Student: The target is anthranilate synthase component 2, with this sequence: MILIIDNYDSFTYNLVQYVGNLGYIPIIYRNDQISIQDIEKLQPDKIIISPGPGSPLDAGISVEIIKFFGPKIPILGVCLGHQSIGYAYGCNIVKSNNLMHGKVSKIYHNQKGIFRNLISPIIATRYHSLVIQRESIVDDLEITAWTSDNIIMACNHRKYPKVYGVQFHPESILTQFGQIIIQNFLELDLTW

The starting design is a 92-residue minibinder: DRALRQLFNAIIEINRMYIAAGDDPGVADLFADLIDLTEDIRGQPQIPESSKRKMQLAIDFLKEKLAAFQNGEESAESVQRQVIDFLERLLQ

Predicted complex (target, then binder):
Amino acid sequence: MILIIDNYDSFTYNLVQYVGNLGYIPIIYRNDQISIQDIEKLQPDKIIISPGPGSPLDAGISVEIIKFFGPKIPILGVCLGHQSIGYAYGCNIVKSNNLMHGKVSKIYHNQKGIFRNLISPIIATRYHSLVIQRESIVDDLEITAWTSDNIIMACNHRKYPKVYGVQFHPESILTQFGQIIIQNFLELDLTW
Amino acid sequence: DRALRQLFNAIIEINRMYIAAGDDPGVADLFADLIDLTEDIRGQPQIPESSKRKMQLAIDFLKEKLAAFQNGEESAESVQRQVIDFLERLLQ
Repeated sequence: MILIIDNYDSFTYNLVQYVGNLGYIPIIYRNDQISIQDIEKLQPDKIIISPGPGSPLDAGISVEIIKFFGPKIPILGVCLGHQSIGYAYGCNIVKSNNLMHGKVSKIYHNQKGIFRNLISPIIATRYHSLVIQRESIVDDLEITAWTSDNIIMACNHRKYPKVYGVQFHPESILTQFGQIIIQNFLELDLTW
Repeated sequence: DRALRQLFNAIIEINRMYIAAGDDPGVADLFADLIDLTEDIRGQPQIPESSKRKMQLAIDFLKEKLAAFQNGEESAESVQRQVIDFLERLLQ
């Protein structure tokens, strides 16, 4: 069972649909409608933290979930969820200099983990005003995807290697390998 | 070759989505981005020479169709459908 924390995002349904289509059971709660104790009782196999408006300070329980469950169970943070991972572990979240209006961007990646079996670079839709500040990256977070001008597009926690963030939108229909990236996350515990 | 199939299928699918959306003003920027993407992948040493040749054909065709669109000789949908057909044939 896959817990999806909805940060009041217009596209959470696409995440739910992809998880369901891959044969997993999605359970959805908004970021202000579930507690740490509720999640402990629920015992999800994995947690996905959705996109949403604002900064990690506006993401309800999302940062607390990352801190409490990141050592214990796989977490994928998407856009705001990715920024919440950066924030939770000590990075600064800042405004991006480049406003993207639904155009595609080249995203380079390390071809490991959630990016396994994919070409690099890939094309993805970016729709964000905030990014993890590159100069603030902490030793415990590995940069796993980036743009040609070095905007961080994905990260993975070195100590909690099942914690991943992506700045782009794998749930968007314009992100061609998005379902594969989600599938690679959902299958992480099945690879030896 | 996996890289060739992934690249061409991604180009085919995004053109289909732009046609369905009717995003005609974005086609010139899209084609420029697709040319740049294909050049980048083509330049990688692990790409087989037969795949590099097909990628170069795709680059040349994308440039030709971008010019035809920018010159007003062909519509957005026409150039996008031709790119889809061309890449599908190269994958066969």

How does it sit on the target?

Tutor: Every structure and outcome here is a prediction, and nothing rests on measured binding. On the binder's first helix, Arg2 and Gln6 hydrogen-bond to the target loop around Asn117 and Ile119, while Ala10, Glu13 and Met17 lie along the target's Ile173 to Phe177. On its second helix, Asp36 and Asp40 form salt bridges with target Lys106, and Leu37 lies beside target Pro121. Residues numbered above 100 are always the target's. Each mutant is made from, and compared with, the best design so far, called the template.

Student: Binder Gln6 hydrogen-bonds to the backbone of Asn117 and Ile119 and rests against Leu118, Ile119 and Phe177. What does Gln6Trp do?

Tutor: It makes a much poorer predicted binder, with no reliable placement on the target. Tryptophan probably cannot reproduce the amide's hydrogen bonds, and its bulk may crowd the loop.

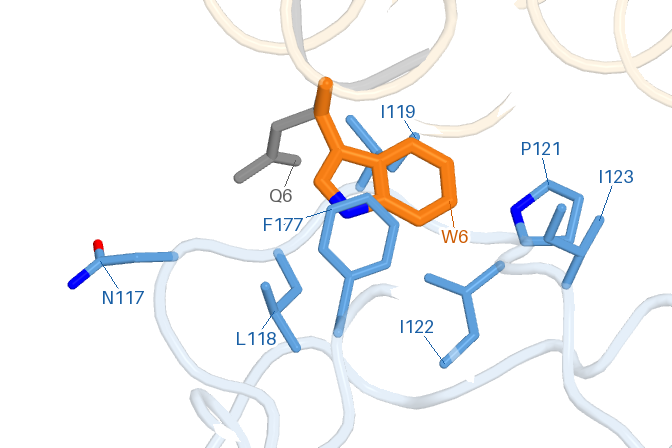
Gln6Trp overlaid on the template's pose near Asn117, Ile119 and Phe177, with the old side chain gray, the new one orange and target residues blue. These views use one predicted model apiece and draw its polar contacts as dashes; the text goes by what most predictions agree on, which may be fewer bonds.

Student: Ala10 sits against the target's Gln176 and Phe177. How does Ala10Val fare?

Tutor: This mutant is a far poorer predicted binder, and its position on the target is uncertain. A branched side chain may fit badly where the helix comes so close, and valine also favors helices less than alanine does.

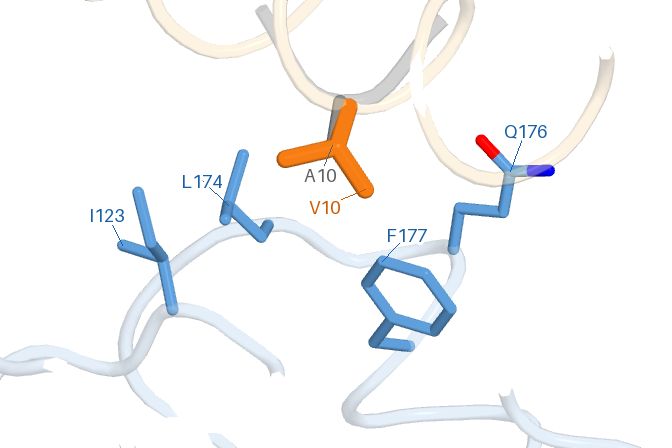
Ala10Val beside target Ile123, Leu174, Gln176 and Phe177.

Student: Leu7 only grazes target Ile119. What about Leu7Ser?

Tutor: Predicted binding is about the same, so the template stays. Serine grazes Ile119 too, and binder Leu37 gains contact with Ile122. The leucine at position 7 seems to add little to the interface.

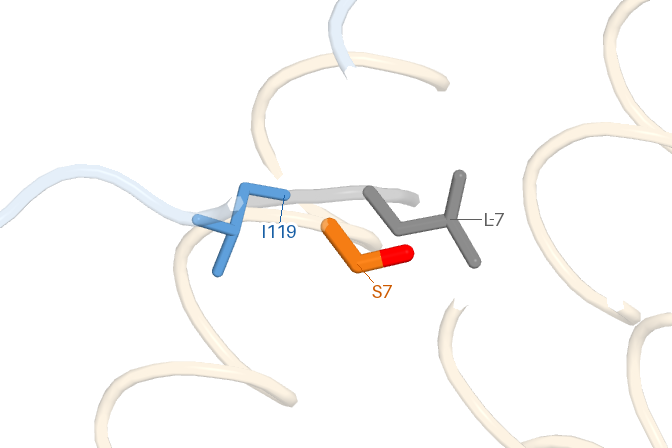
Leu7Ser beside target Ile119.

Student: Ala3 also lies just within reach of Ile119. What happens with Ala3Leu?

Tutor: The result is a much poorer predicted binder, without a dependable bound arrangement. Alanine's faint contact hardly explains that, though there may be no room for a larger side chain.

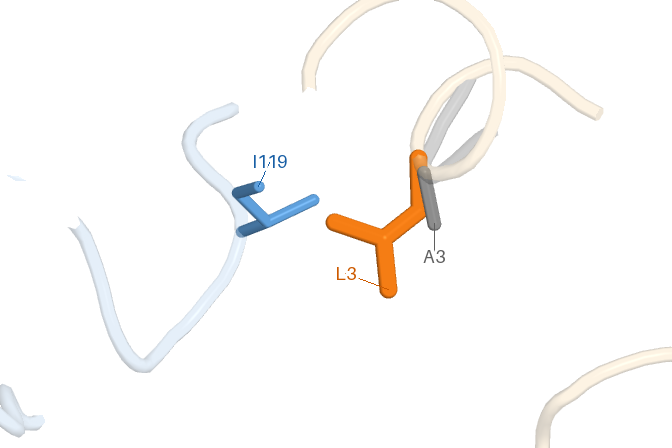
Ala3Leu overlaid on the template's pose near target Ile119.

Student: Asp40 pairs with target Lys106, hydrogen-bonds to Tyr108 and lies against Tyr108 and Pro121. And Asp40Trp?

Tutor: That is a poorer predicted binder, and it cannot be placed with confidence. Losing the carboxylate that serves both the lysine and the tyrosine is a likely cause.

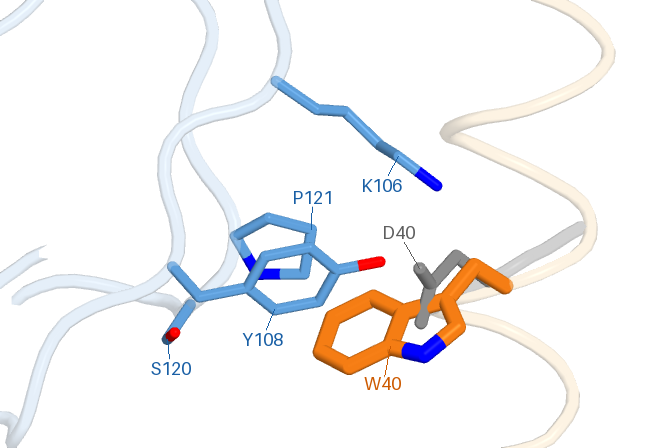
Asp40Trp overlaid on the template's pose near target Lys106, Tyr108 and Pro121.

Student: Leu37 touches the target's Lys106, Pro121 and Ile123. What comes of Leu37Trp?

Tutor: A better predicted binder, which becomes the template. Trp37 nestles against Ile119, Ile122, Ile123 and Phe177 and hydrogen-bonds to the backbone of Pro121. The indole seems to suit this patch in two ways: its broad rings cover hydrophobic surface, and its NH can satisfy a backbone carbonyl.

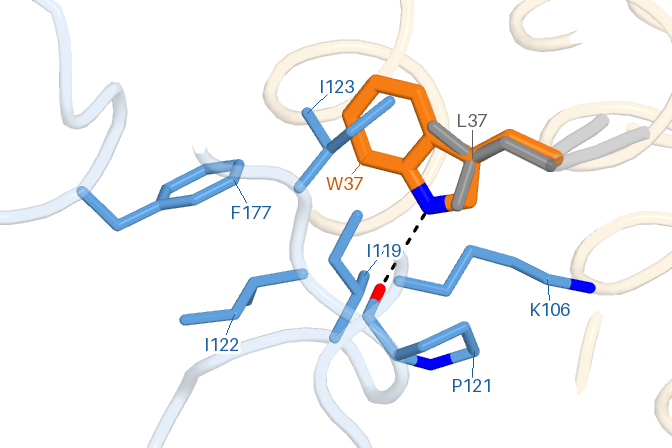
Leu37Trp among target Ile119, Pro121, Ile122, Ile123 and Phe177.

Student: With Trp37 on that patch and bonded to Pro121, what does Trp37Phe do?

Tutor: It gives a far poorer predicted binder than the new template. Phe37 contacts Lys106, Pro121, Ile122 and Ile123, much as leucine does, but lacks the hydrogen bond and the packing with Ile119 and Phe177. An aromatic ring alone is apparently not enough, although tryptophan's reach and its hydrogen bond cannot be weighed separately here.

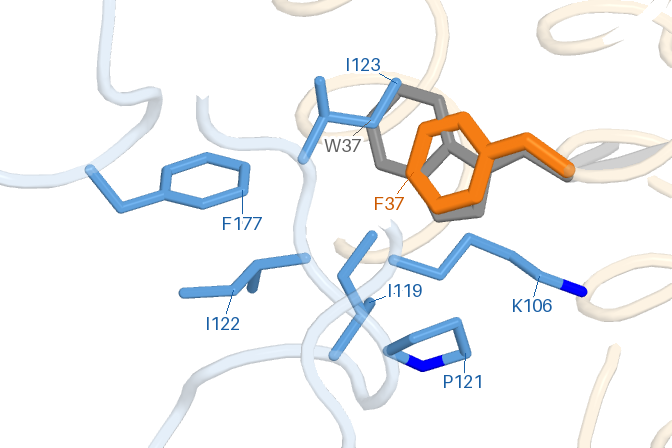
Trp37Phe among target Lys106, Ile119, Pro121, Ile123 and Phe177.

Student: In the template, Met17 leans on target Leu174. How does Met17Glu compare?

Tutor: It is a better predicted binder, and the change is kept. Glu17 itself only brushes Leu174 and Thr175. Elsewhere, binder Glu13 gains hydrogen bonds to the side chain and backbone of Thr175, and the backbone of Gln6 gains one to Gln176. The benefit may be indirect, with the first helix settling differently once methionine is gone.

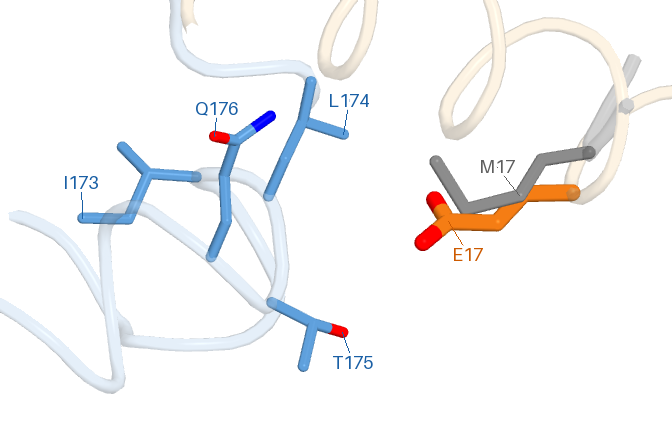
Met17Glu beside target Ile173, Leu174, Thr175 and Gln176.

Student: Tyr18 makes only glancing contact with target Gly102. What about Tyr18Thr?

Tutor: The mutant is a poorer predicted binder. Thr18 has no lasting contact with the target. Binder Ala10 and Ile14 now touch Gln176, but Gln6 loses its bond to that residue, and Glu13 loses both its contact with Leu174 and its bond to the Thr175 backbone. Tyrosine may help position the helix despite touching so little.

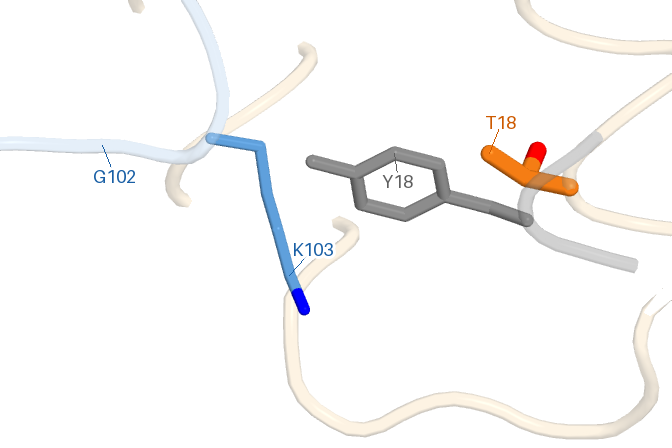
Tyr18Thr near target Gly102 and Lys103.

Student: Glu13 lies against target Leu174 and Thr175, hydrogen-bonding to the latter's side chain and backbone. What does Glu13Gln do?

Tutor: It yields a poorer predicted binder. Gln13 merely skims Gln176. Binder Ala10 and Ile14 gain contact with Gln176, while Ile14 leaves Leu174 and Gln6 loses its backbone bond to Gln176. Glutamine is close to glutamate in shape, yet it seems to favor a less suitable seating of the helix.

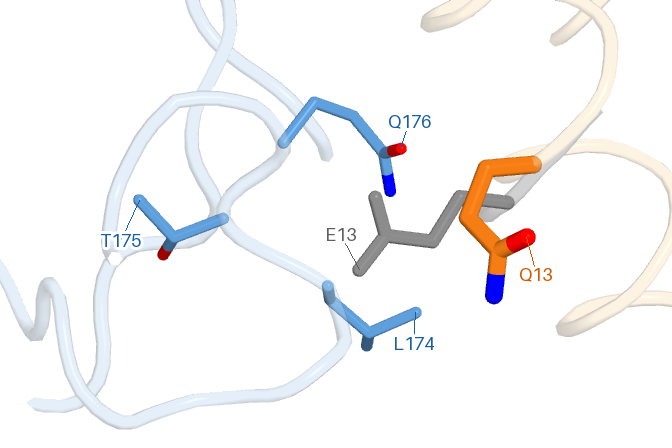
Glu13Gln beside target Leu174, Thr175 and Gln176.

Student: Asn9 is in light contact with target Gln176. And Asn9Gln?

Tutor: Predicted binding hardly moves, and Asn9 stays. The longer amide touches Gln176 just as lightly, so the extra length appears to offer nothing.

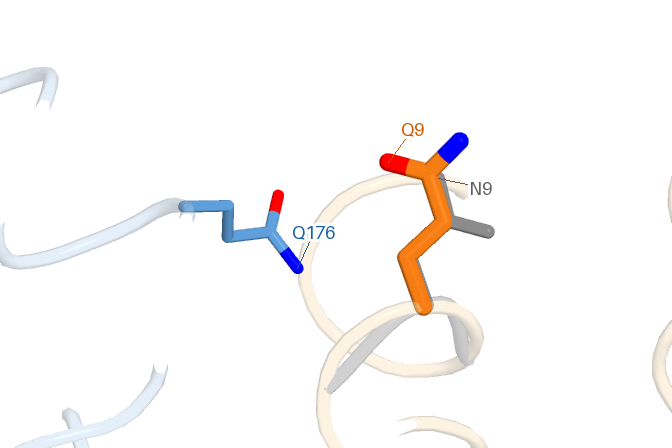
Asn9Gln beside target Gln176.

Student: Asp40 still has its salt bridge to Lys106, its hydrogen bond to Tyr108 and contact with Pro121. How does Asp40Glu fare?

Tutor: This one is a better predicted binder and takes over as the template. Glu40 keeps those interactions and also lies against Tyr108. Farther away, binder Tyr18 closes onto Gly102, and Leu30 forms a backbone-to-backbone hydrogen bond with that glycine. The extra methylene may let the helix settle while preserving the charge pair, which tryptophan cannot form.

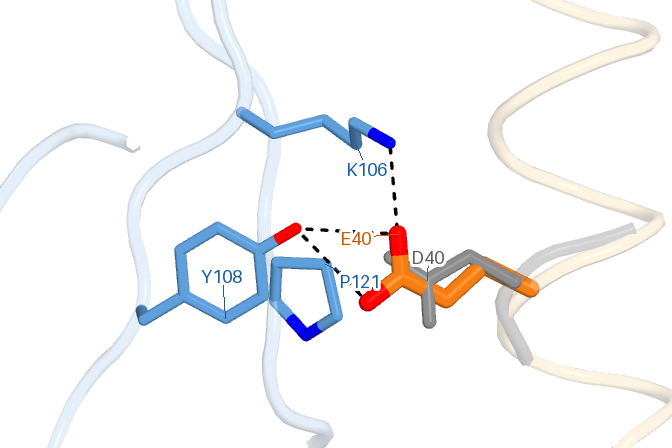
Asp40Glu beside target Lys106, Tyr108 and Pro121.

Student: Lys52, on the binder's third helix, has no consistent contact with the target. What about Lys52Arg?

Tutor: It is neither a better nor a poorer predicted binder, so the template stands. Arginine does not engage the target either, as might be expected for a like-charged change away from the interface.

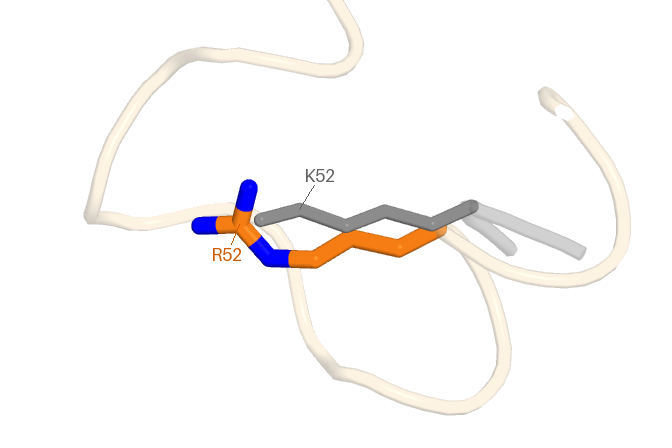
Lys52Arg, with no target residue near enough to be drawn.

Student: Arg2 touches target Asn117 and hydrogen-bonds to it. What happens with Arg2Met?

Tutor: The two are comparable predicted binders, and Arg2 remains. Met2 keeps the contact without the hydrogen bond, and binder Asp29 loses its packing with Lys103. That bond at the end of the helix appears dispensable.

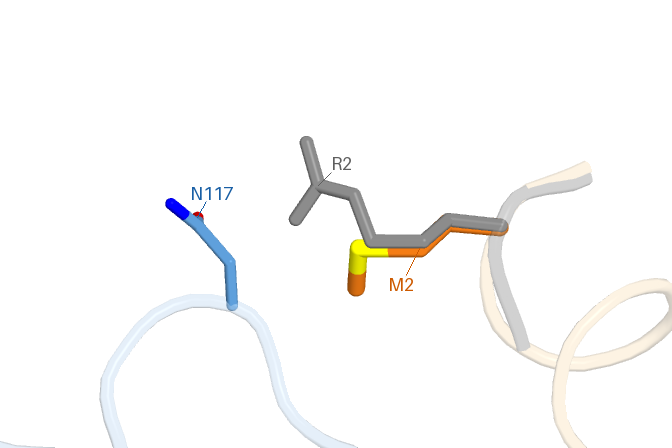
Arg2Met beside target Asn117.

Student: In this template, Ala10 rests on target Phe177. What does Ala10Ile do?

Tutor: It makes a poorer predicted binder. Ile10 reaches Ile123 and Gln176 as well as Phe177, but Gln6 loses its backbone bond to Gln176, and Glu13 loses its Leu174 contact and its bond to the Thr175 side chain. As with valine, branching close to the backbone probably disturbs the helix's fit. The two changes are made on different templates, so their penalties are not directly comparable.

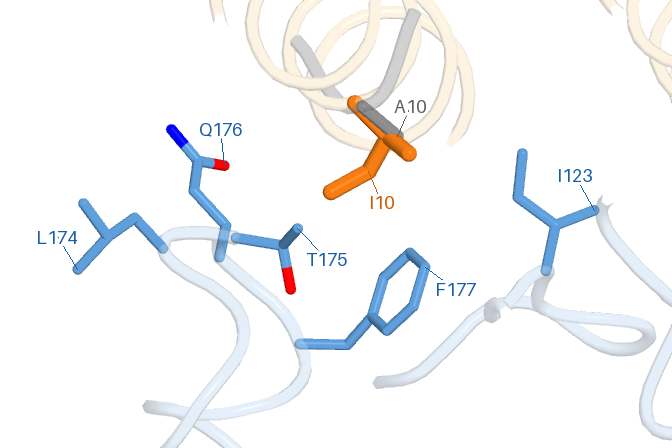
Ala10Ile among target Ile123, Thr175, Gln176 and Phe177.

Student: Asp33 lies against target Lys103 and Val104 and hydrogen-bonds to the Val104 backbone. How does Asp33Ala compare?

Tutor: The mutant is a better predicted binder, and the change is carried forward. Ala33 touches only Val104, and the links from binder Tyr18 and Leu30 to Gly102 disappear, so the contacts do not explain the gain. Possibly alanine steadies the helix, or avoids the cost of stripping water from a carboxylate beside valine.

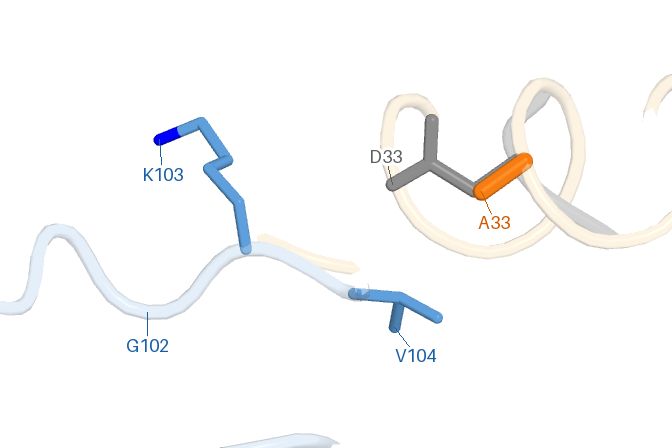
Asp33Ala beside target Gly102, Lys103 and Val104.

Student: Asp29 just brushes target Lys103. And Asp29Glu?

Tutor: Predicted binding is essentially level, so Asp29 stays. Glu29 does form a salt bridge with Lys103, but such a pair may be worth little where water competes for both charges.

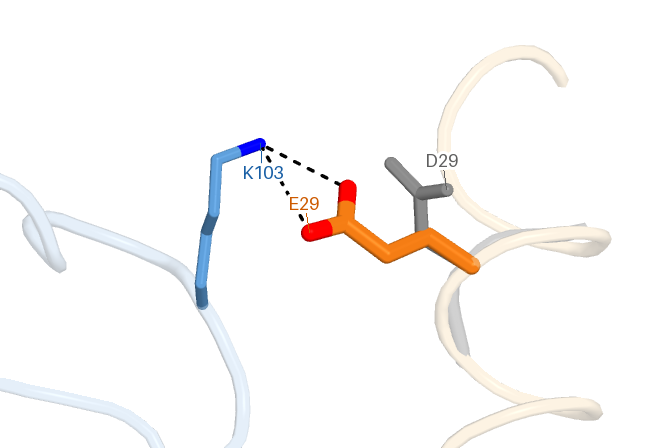
Asp29Glu beside target Lys103.

Student: Glu13 still contacts Leu174 and holds Thr175 through its hydrogen bonds. What comes of Glu13Leu?

Tutor: About as good a predicted binder as the template, which is retained. Leu13 only skims Leu174, Thr175 and Gln176. The glutamate's hydrogen bonds therefore seem not to be essential, and their loss alone cannot account for Glu13Gln. Leucine's preference for helices might compensate, but the contacts leave the difference unexplained.

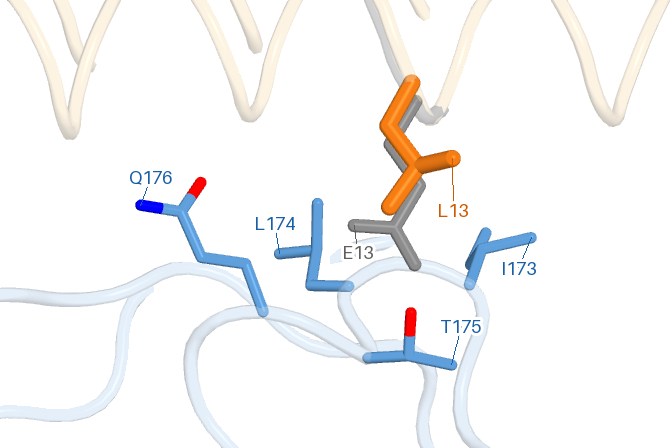
Glu13Leu beside target Ile173, Leu174, Thr175 and Gln176.

Student: Which design is best overall?

Tutor: The one carrying Leu37Trp, Met17Glu, Asp40Glu and Asp33Ala. It is a far better predicted binder than the starting design, and its interface is modelled with confidence.

Its sequence is: DRALRQLFNAIIEINREYIAAGDDPGVADLFAALIDWTEEIRGQPQIPESSKRKMQLAIDFLKEKLAAFQNGEESAESVQRQVIDFLERLLQ

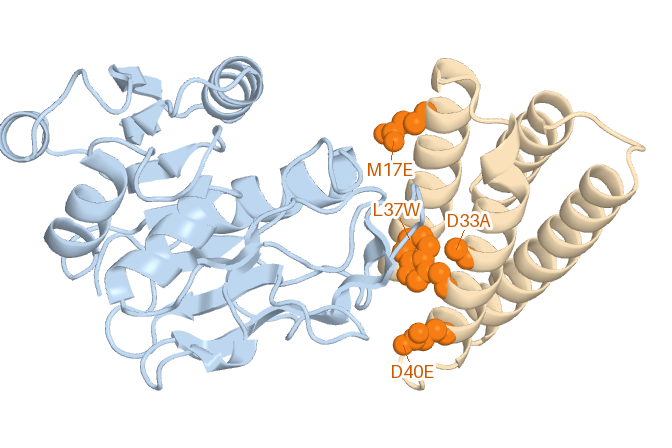
The whole final complex, with the target pale blue, the binder pale orange and the side chains that differ from the start as orange spheres.

Student: So what does this target want from a binder?

Tutor: On the binder's second helix, the predictions favor tryptophan at 37, covering the target's Ile119, Ile122, Ile123 and Phe177 while bonding to the Pro121 backbone. They favor an acid at 40, preferably glutamate, for Lys106 and Tyr108, and alanine over aspartate at 33, against Val104. Binder Asp36 also pairs with Lys106, Ile41 touches Ile119, and Gln44 in the following loop bonds to the Ser120 backbone, though no mutant tests these three.

On the first helix, they favor glutamine at 6 for the backbone of the target loop, and small alanines at 3 and 10. Glutamate or leucine serves at 13, glutamate is preferred to methionine at 17, and tyrosine to threonine at 18. Ile14, also untested, lies against target Thr125 and Leu174. Positions 2, 7, 9, 29 and 52 tolerate the changes tried.

The predictions argue against bulk at 3 or 6, valine or isoleucine at 10, glutamine at 13, a smaller hydrophobic residue at 37 and tryptophan at 40. They also caution against adding contacts for their own sake, since a new one can come at the expense of the helix's fit elsewhere.